Reading antibody mutations against a helix-turn-helix protein

The target is a putative DNA-binding protein with a helix-turn-helix domain, from a viral metagenome. The binder is an antibody Fv with a heavy chain (HC) and a light chain (LC), each numbered sequentially. Residues without a chain label belong to the target.

Target sequence: MKRRNDMDVCADILRTVKEKGGAKKTHLVYGANLNFKMVNRYMKRLLIAGLVVHEAGHGSRDRGLYNITEEGETYLKRYMDATDMLGPMVEVSA

Starting design: VH: QVQLVQSGAEVKKPGSSVKVSCKASGGIFRYLVISWVRQAPGQGLEWMGGINVLLGKANYAQKFQGRVTITADESTSTAYMELSSLRSEDTAVYYCARLDDLILSLAFWGQGTLVTVSS VL: DIQMTQSPSSLSASVGDRVTITCRASQSVDDNLNWYQQKPGKAPKLLIYAADDLQSGVPSRFSGSGSGTDFTLTISSLQPEDFATYYCQQDLQVPNTFGQGTKVEIK

Predicted starting complex, target first:
């Protein structure tokens, strides 16, 4: 089974967040094929790097959503450009 | 082995500055995120600021904005916190702490540096 | 800034008691909540991260629960070495604010 590296996982998370217009961590479990501990690890790294931002929820026990930042979109573009230089070994979700 | 070793205790007069050092070992220094937390006698923990060493970017709690400067020196694997315009209320133990590489929470702490501000 | 409020400020309990400490955030921090133990003269020690994950080397009598704004640290059977002050901390956003602390005293 082919294993994704950290950059591949980060790109999958960013793509999922972007496609949903904001995502909960549970969306990332399914959307990026990760368990919850992995989502926590990668999401924290993305928050620290400024590639995602958290938006607080409204009124209820809503945990809020994670959204991609301008810096995150730049990362995703650079990731795709670099991956394209290596050829079609990267599995890309539509 | 992860270790954070801080500089020794200091006694300072009001109006002066203090610069506390935090030498990190274990891991790759430029990838560290280091926070500074203080604790006044008998009081709780207060997050002051932190630095992402790779990015060279420091963030500060608003309370300390303008008085605190956090820097890092990759050549010596040492982070610094400088607090200026000292007041008696700044008497505290100052800790540096860093994130664990995997869980990204403050798992490793220095021994603390007592700074006493008195006339 | 996100304020973190702990309850109670202090408590006394006997060895073997179940102890519960609560922490409330002024806005959702999702599950970005840590718990620390601090003994006099020592640096804080990380107990729980991500609201409910136990740090390596921490006894299983410690557990965390909650998400969003309301969180709980539980000690299922208090031991003499658990005399300490406990702090919650959110690390969702800067400043990574701490609660004011809860002092646990053993009767």
């Amino acid at each position: 089974m082919k294993r994704r590296n950290d950059m591949d996982v980060c790109a999958d998370i960013l793509r999922t967040v972007k496609e949903k217009g904001g995502a909960k961590k549970t969306h990332l479990v399914y959307g990026a094929n990760l368990n919850f501990k992995m989502v926590n690890r990668y999401m924290k790294r993305l928050l620290i790097a400024g590639l995602v931002v958290h938006e607080a929820g409204h009124g209820s026990r809503d945990r809020g959503l994670y959204n991609i930042t301008e810096e995150g979109e730049t990362y995703l573009k650079r990731y795709m450009d670099a991956t394209d230089m290596l050829g079609p070994m990267v599995e890309v979700s539509a | 082995q992860v270790q954070l070793v801080q500089s020794g205790a200091e006694v300072k007069k009001p109006g002066s500055s203090v610069k506390v050092s935090c030498k990190a070992s274990g891991g790759i220094f430029r990838y560290l995120v280091i926070s500074w937390v203080r604790q006044a006698p008998g009081q709780g923990l207060e997050w002051m600021g932190g630095i992402n060493v790779l990015l060279g970017k420091a963030n500060y709690a608003q309370k300390f904005q303008g008085r605190v400067t956090i820097t890092a020196d990759e050549s010596t694997s040492t982070a610094y916190m400088e607090l200026s315009s000292l007041r008696s209320e700044d008497t505290a133990v100052y800790y540096c702490a860093r994130l664990d590489d995997l869980i990204l929470s403050l798992a490793f702490w220095g021994q603390g540096t007592l700074v006493t501000v008195s006339s | 800034d996100i304020q973190m409020t702990q309850s109670p400020s202090s408590l006394s309990a006997s060895v073997g008691d179940r102890v519960t400490i609560t922490c409330r955030a002024s806005q959702s921090v999702d599950d970005n909540l840590n718990w620390y133990q601090q003994k006099p003269g020592k640096a804080p020690k990380l107990l729980i991260y991500a609201a409910d994950d136990l740090q390596s080397g921490v006894p299983s009598r410690f557990s965390g629960s909650g998400s969003g704004t309301d969180f709980t640290l539980t000690i299922s059977s208090l031991q003499p070495e658990d005399f300490a002050t406990y702090y919650c901390q959110q690390d969702l956003q800067v400043p990574n604010t701490f609660g004011q602390g809860t002092k646990v005293e053993i009767k």

All structures and outcomes here are computed predictions, and none has been measured in an experiment.

The starting design lays CDR-H3 against a target helix. HC Leu104 rests on Lys44, Arg45 and Ile48, and its backbone hydrogen-bonds to Lys44, which also engages HC Ser105 and LC Asp91. In CDR-L1, LC Asp30 and LC Asp31 form salt bridges with Lys25 and Arg63, while LC Leu92 of CDR-L3 lies against the strand residue His54. Each variant is made from and compared with the template, the best design so far.

1. Problem: What does HC Asn52Arg, in CDR-H2, do? Solution: Predicted binding is improved, and this variant becomes the template. The asparagine only grazes Ile48, whereas the arginine lies against Ala49, and LC Leu92 gains contact with Leu47. The longer side chain probably helps by reaching the end of the helix.

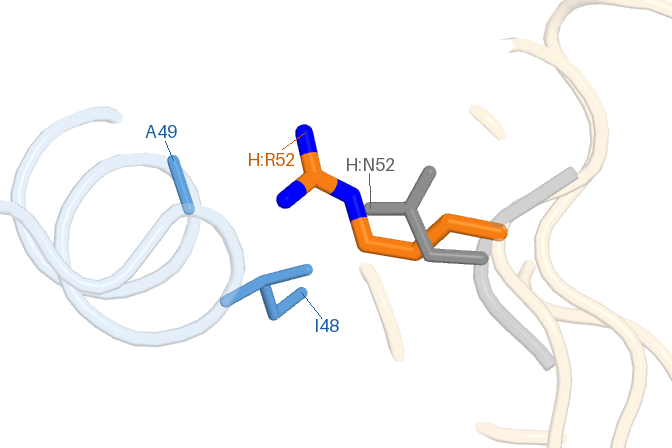
HC Asn52Arg near Ile48 and Ala49, with the old side chain gray, the new one orange and target residues blue. Only one of the repeated predictions is pictured each time, with dashes for its possible hydrogen bonds; the text follows the consensus of the predictions, so the two can differ.

2. Problem: How does HC Leu104Arg, in CDR-H3, fare? Solution: Predicted binding is greatly reduced. The leucine sits against Lys44, Arg45 and Ile48, but the variant cannot be placed reliably on the target. A likely reason is that a positive charge replaces a nonpolar group beside basic residues.

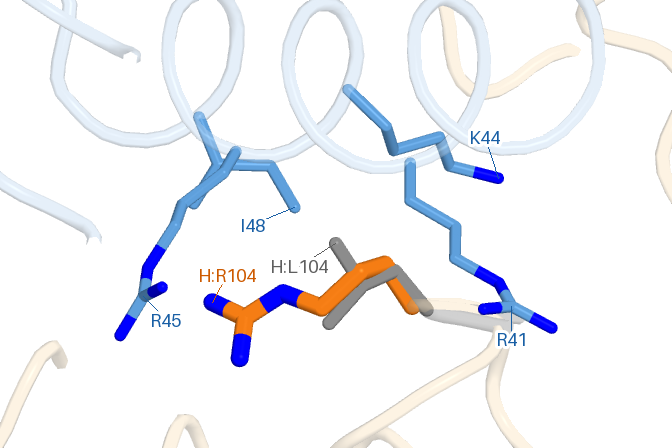
HC Leu104Arg with Arg41, Lys44, Arg45 and Ile48.

3. Problem: What follows from HC Leu102Tyr in CDR-H3 with LC Leu92Ala in CDR-L3? Solution: The pair sharply reduces predicted binding. The tyrosine turns a faint contact with Arg41 into packing and a hydrogen bond, but the alanine loses His54 and only brushes Leu47. Lost nonpolar surface may outweigh the gain, though neither mutation is isolated.

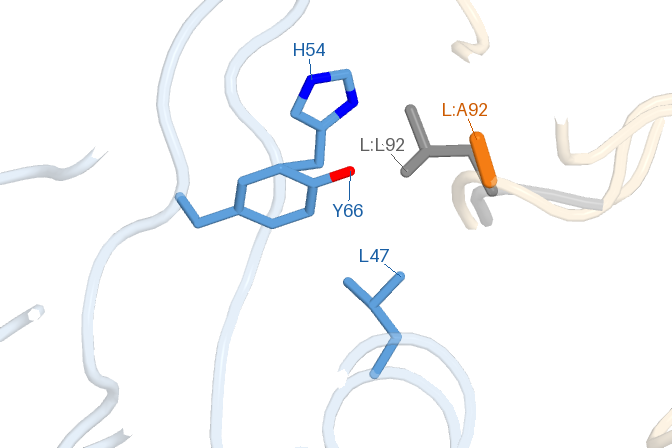
LC Leu92Ala with Leu47, His54 and Tyr66.

4. Problem: What happens when HC Arg52His joins LC Asp30Gly in CDR-L1? Solution: Predicted binding is severely reduced, and no dependable pose emerges. Histidine is shorter than the arginine that reaches Ala49. Glycine cannot supply the aspartate's salt bridges to Lys25 and Arg63 or its hydrogen bond to Tyr66. Either change could be responsible.

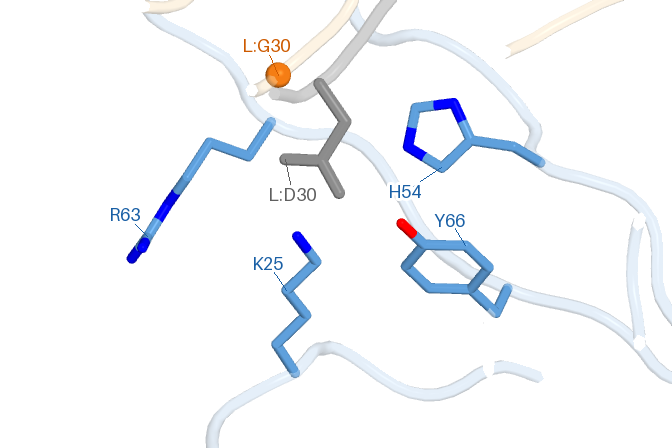
LC Asp30Gly with Lys25, His54, Arg63 and Tyr66.

5. Problem: Does HC Ile103Gln, in CDR-H3, matter? Solution: Predicted binding is essentially unchanged, so the template stays. Both side chains merely skim Lys44, which suggests that a polar replacement has little packing to disturb here.

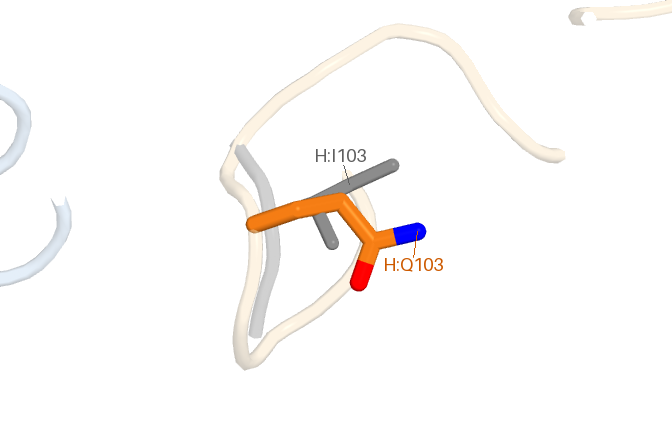
HC Ile103Gln, with no target residue close enough to be drawn.

6. Problem: What comes of LC Ser28Tyr and LC Asn32Phe, both in CDR-L1? Solution: Together they improve predicted binding and are carried forward. LC Tyr28 leans on Arg63, replacing the serine's contact with Ala56 and hydrogen bond to the Arg63 backbone. LC Phe32 trades a hydrogen bond to Tyr66 for packing against Asn40 and Lys44. Elsewhere, HC Lys57 gains a salt bridge to Glu71 and LC Asp30 loses its bridge to Arg63. The rings plausibly suit the long side chains of arginine and lysine, but their contributions cannot be separated.

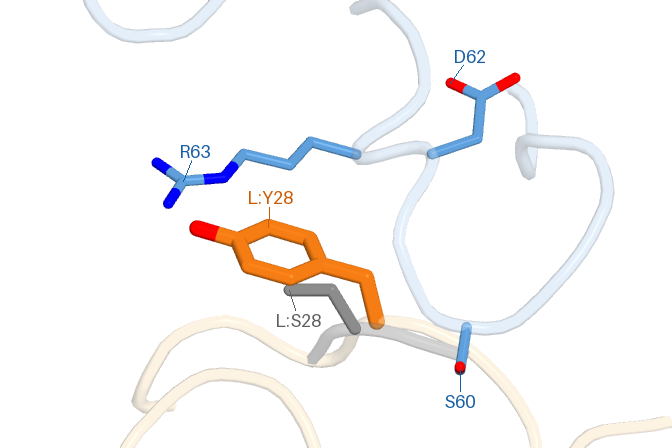
LC Ser28Tyr near Ser60, Asp62 and Arg63, with the old binder laid onto the new pose.

7. Problem: What is the effect of LC Gln93Arg, in CDR-L3? Solution: It leaves predicted binding about the same and is not kept. The arginine preserves the hydrogen bond to the His54 backbone but loses the one to its side chain. That backbone bond may be the part that matters.

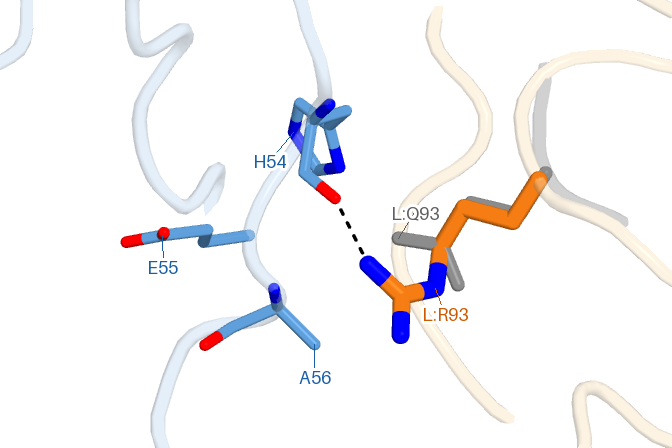
LC Gln93Arg with His54, Glu55 and Ala56.

8. Problem: How do HC Ser105Ile in CDR-H3 and LC Asp30Asn perform together? Solution: Predicted binding is strongly reduced. The isoleucine touches Lys44 but cannot make the serine's hydrogen bond. The asparagine hydrogen-bonds to Lys25 and Tyr66, giving up the aspartate's salt bridge to Lys25 and bond to Asn40. Both mutations remove a polar partner of a lysine, and either may be costly.

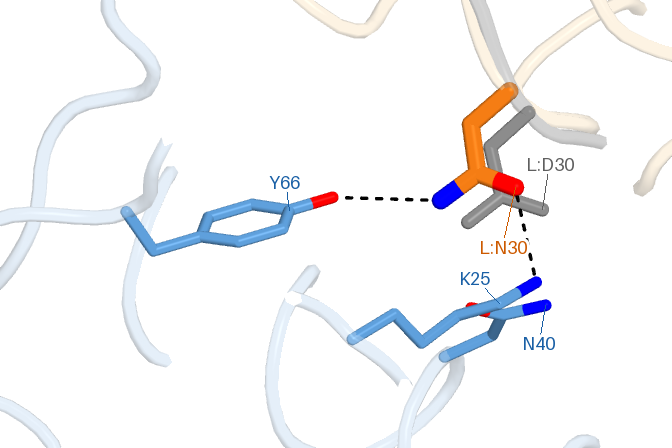
LC Asp30Asn with Lys25, Asn40 and Tyr66.

9. Problem: What results from HC Leu106Ser, LC Tyr28Ser and LC Asn96His? Solution: This combination reduces predicted binding. Back at serine, LC position 28 has only fleeting contact with His54 and Arg63. The other two positions, in CDR-H3 and CDR-L3, have no lasting target contact before or after. Losing the ring on Arg63 is a plausible cause, though indirect effects on loop shape remain possible.

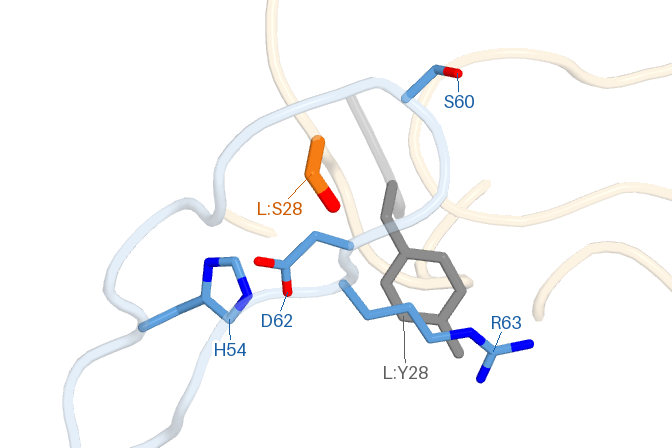
LC Tyr28Ser with His54, Ser60, Asp62 and Arg63.

10. Problem: What about HC Leu104Glu with LC Asp53Glu in CDR-L2? Solution: Predicted binding is much reduced. HC Glu104 keeps the backbone hydrogen bond and touches Lys44 and Ile48, but loses Arg45 and forms no salt bridge. LC Glu53 loses the aspartate's bridge to Lys37. The blame is unresolved, but nearby basic residues do not guarantee an acid a partner.

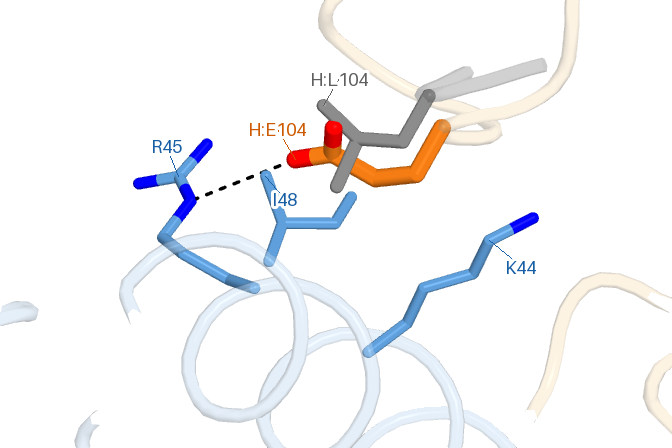
HC Leu104Glu with Lys44, Arg45 and Ile48.

11. Problem: How does LC Leu92Asn compare with the template? Solution: Predicted binding is reduced. The leucine nestles against His54 and Tyr66. The asparagine hydrogen-bonds to both and still touches His54, but no longer packs against Tyr66. These rings appear to prefer leucine's nonpolar surface, perhaps because new hydrogen bonds only replace those made with water.

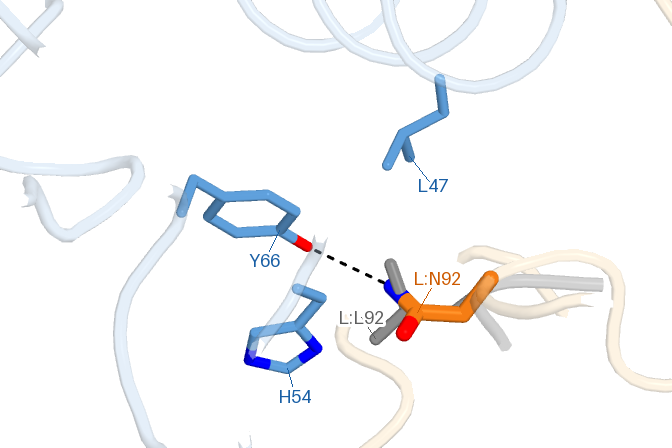
LC Leu92Asn with Leu47, His54 and Tyr66.

12. Problem: What do HC Leu104Gln and LC Tyr28Glu do together? Solution: They reduce predicted binding by a wide margin. The glutamine keeps the leucine's contacts, and the glutamate stays against Arg63 and adds a salt bridge. Those local contacts do not explain the result. Burying polar groups may be costly, and the salt bridges from HC Lys57 to Glu71 and LC Asp31 to Lys37 disappear.

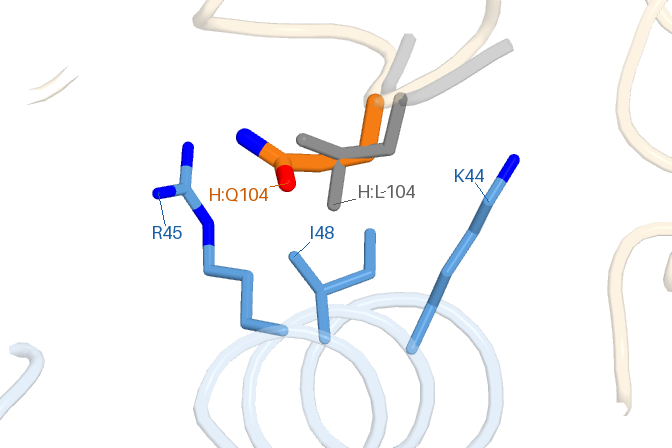
HC Leu104Gln with Lys44, Arg45 and Ile48.

13. Problem: How does CDR-H3 respond to HC Leu102Thr, HC Ile103Val and HC Leu104Phe? Solution: Predicted binding is reduced. The first two positions remain marginal, and the phenylalanine retains the leucine's contacts with Lys44, Arg45 and Ile48. The Glu71 and Lys37 bridges again vanish. The ring may fit less well than leucine, but no single cause stands out.

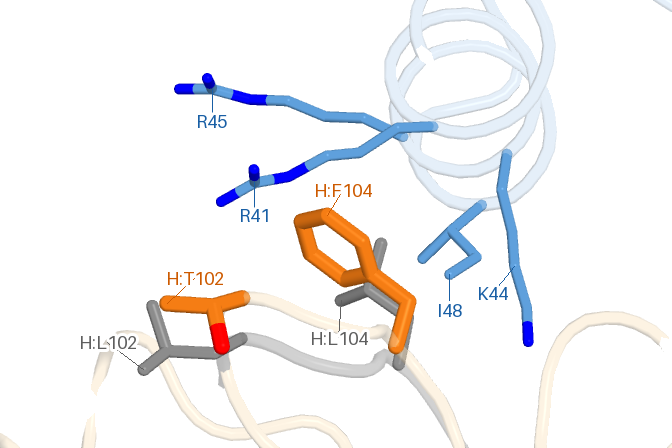
HC Leu104Phe and HC Leu102Thr with Arg41, Lys44, Arg45 and Ile48.

14. Problem: What follows from HC Arg52Tyr, LC Asp91Glu and LC Leu92Gln? Solution: A large reduction in predicted binding results. The tyrosine still touches Ala49 but lacks the arginine's hydrogen bonds to the Ile48 and Ala49 backbone. The glutamate preserves the Lys44 salt bridge, while the glutamine swaps packing against Tyr66 for a hydrogen bond. The changes at HC position 52 and LC position 92 are the likelier suspects.

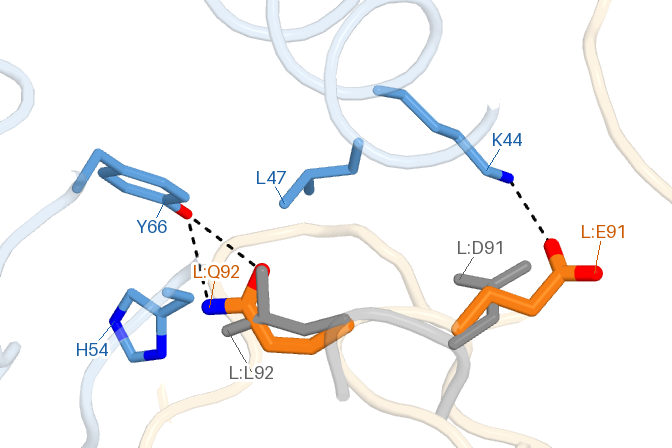
LC Leu92Gln and LC Asp91Glu with Lys44, Leu47, His54 and Tyr66.

15. Problem: What is the outcome of HC Ile103Gly, LC Ala50Leu in CDR-L2 and LC Leu92Tyr? Solution: Predicted binding is heavily reduced, and the binder's placement becomes uncertain. Glycine might loosen CDR-H3, leucine might crowd Lys37 where alanine only grazes it, and tyrosine might be too bulky beside His54 and Tyr66. Without a reliable structure, these remain guesses.

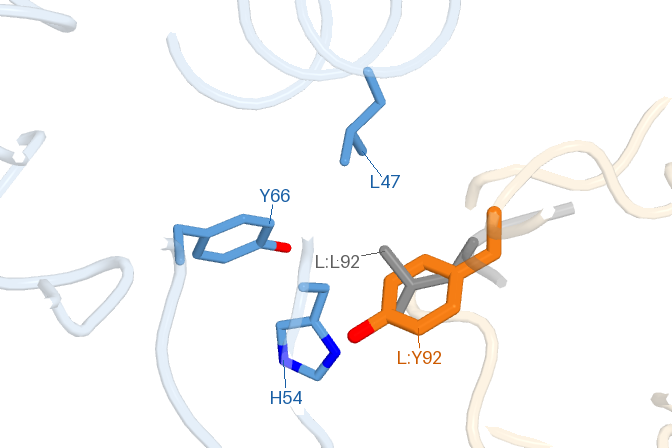
LC Leu92Tyr with Leu47, His54 and Tyr66.

16. Problem: What does HC Leu99Tyr, in CDR-H3, change? Solution: Predicted binding holds roughly steady, and the template is retained. Both residues rest against Ile48. Packing is gained elsewhere while hydrogen bonds from HC Arg52 and HC Ser105 are lost, so the effects may cancel.

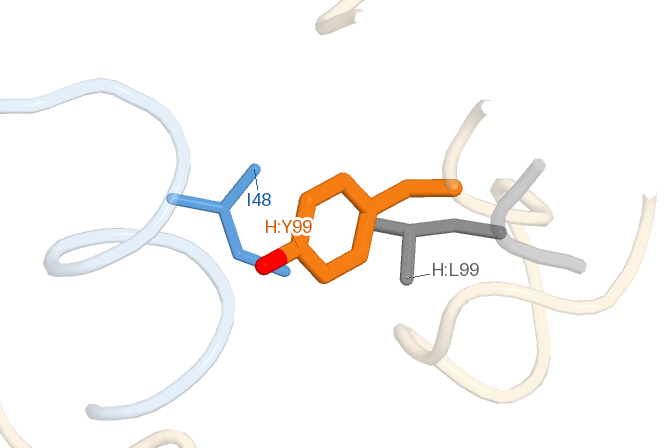
HC Leu99Tyr beside Ile48.

17. Problem: How do HC Tyr31Lys in CDR-H1, HC Leu99Val and LC Gln93Arg fare together? Solution: Predicted binding is improved, making this the new template. HC position 31 has no persistent target contact either way, and the valine still meets Ile48. The arginine keeps the His54 backbone bond and now lies along His54, Glu55 and Ala56. That packing may help, but LC Gln93Arg alone was neutral, so the credit belongs to the combination.

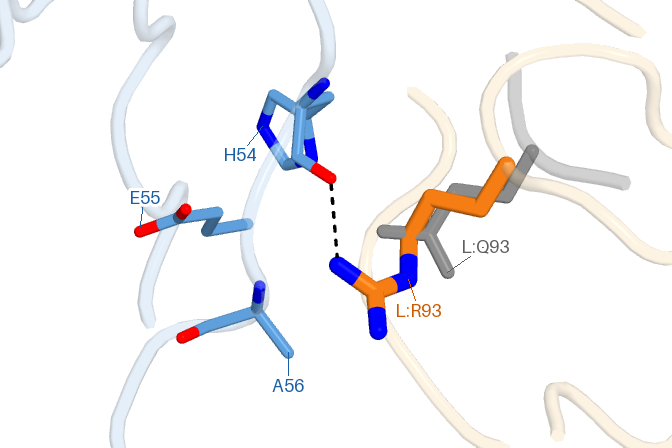
LC Gln93Arg alongside His54, Glu55 and Ala56.

18. Problem: What does HC Lys57Arg, in CDR-H2, do? Solution: Predicted binding is practically unchanged, and the lysine stays. Both residues lie against Glu71 and form a salt bridge with it, so either positive group seems to serve.

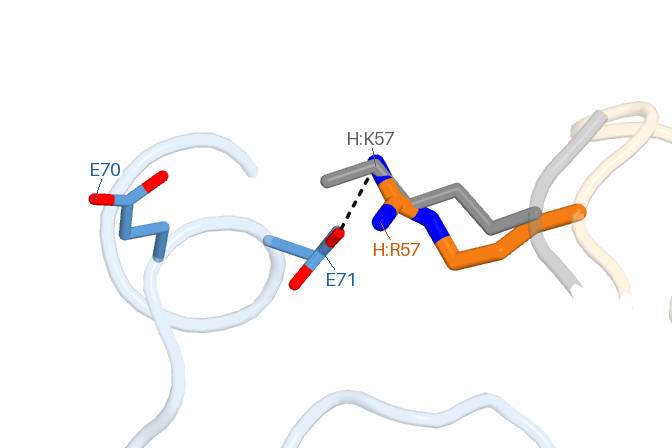
HC Lys57Arg with Glu70 and Glu71.

The best design is variant 17, carrying HC Tyr31Lys, Asn52Arg and Leu99Val with LC Ser28Tyr, Asn32Phe and Gln93Arg. Its predicted binding is greatly improved over the start, although the modelled interface is only moderately confident.

Final design: VH: QVQLVQSGAEVKKPGSSVKVSCKASGGIFRKLVISWVRQAPGQGLEWMGGIRVLLGKANYAQKFQGRVTITADESTSTAYMELSSLRSEDTAVYYCARVDDLILSLAFWGQGTLVTVSS VL: DIQMTQSPSSLSASVGDRVTITCRASQYVDDFLNWYQQKPGKAPKLLIYAADDLQSGVPSRFSGSGSGTDFTLTISSLQPEDFATYYCQQDLRVPNTFGQGTKVEIK

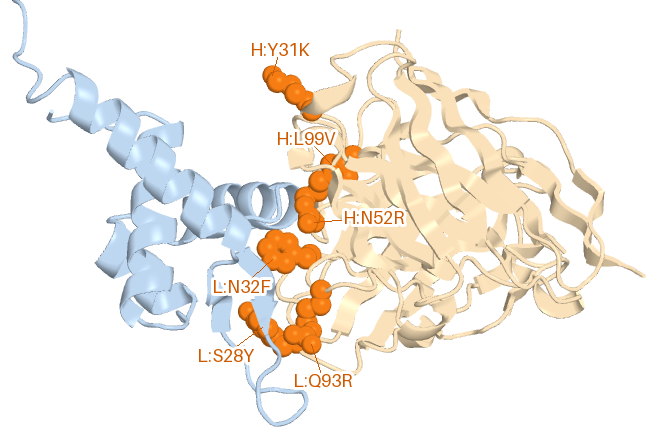
The final complex, with the target pale blue, the binder pale orange and side chains that differ from the start as orange spheres.

For this target, the predictions favor leucine at HC position 104, against Lys44 and Arg45, and at LC position 92, against His54 and Tyr66. Every variant replacing either has reduced predicted binding, though only HC Leu104Arg and LC Leu92Asn were tested alone. They also favor arginine at HC position 52, reaching Ala49 and Gly50, and, as a pair, aromatic rings at LC positions 28 and 32, covering Arg63 and the Asn40 to Leu47 helix face.

Around this packing, the favored designs keep matched charges: LC Asp30 with Lys25, LC Asp91 with Lys44, and a basic residue at HC position 57 with Glu71. HC position 99 accepts different side chains against Ile48, HC position 103 tolerates glutamine, and LC Arg93 accompanies a gain only in combination. The predictions argue against placing charged or polar groups at the two leucine sites, stripping the charge from LC Asp30, or trading well-fitted nonpolar contact for extra hydrogen bonds.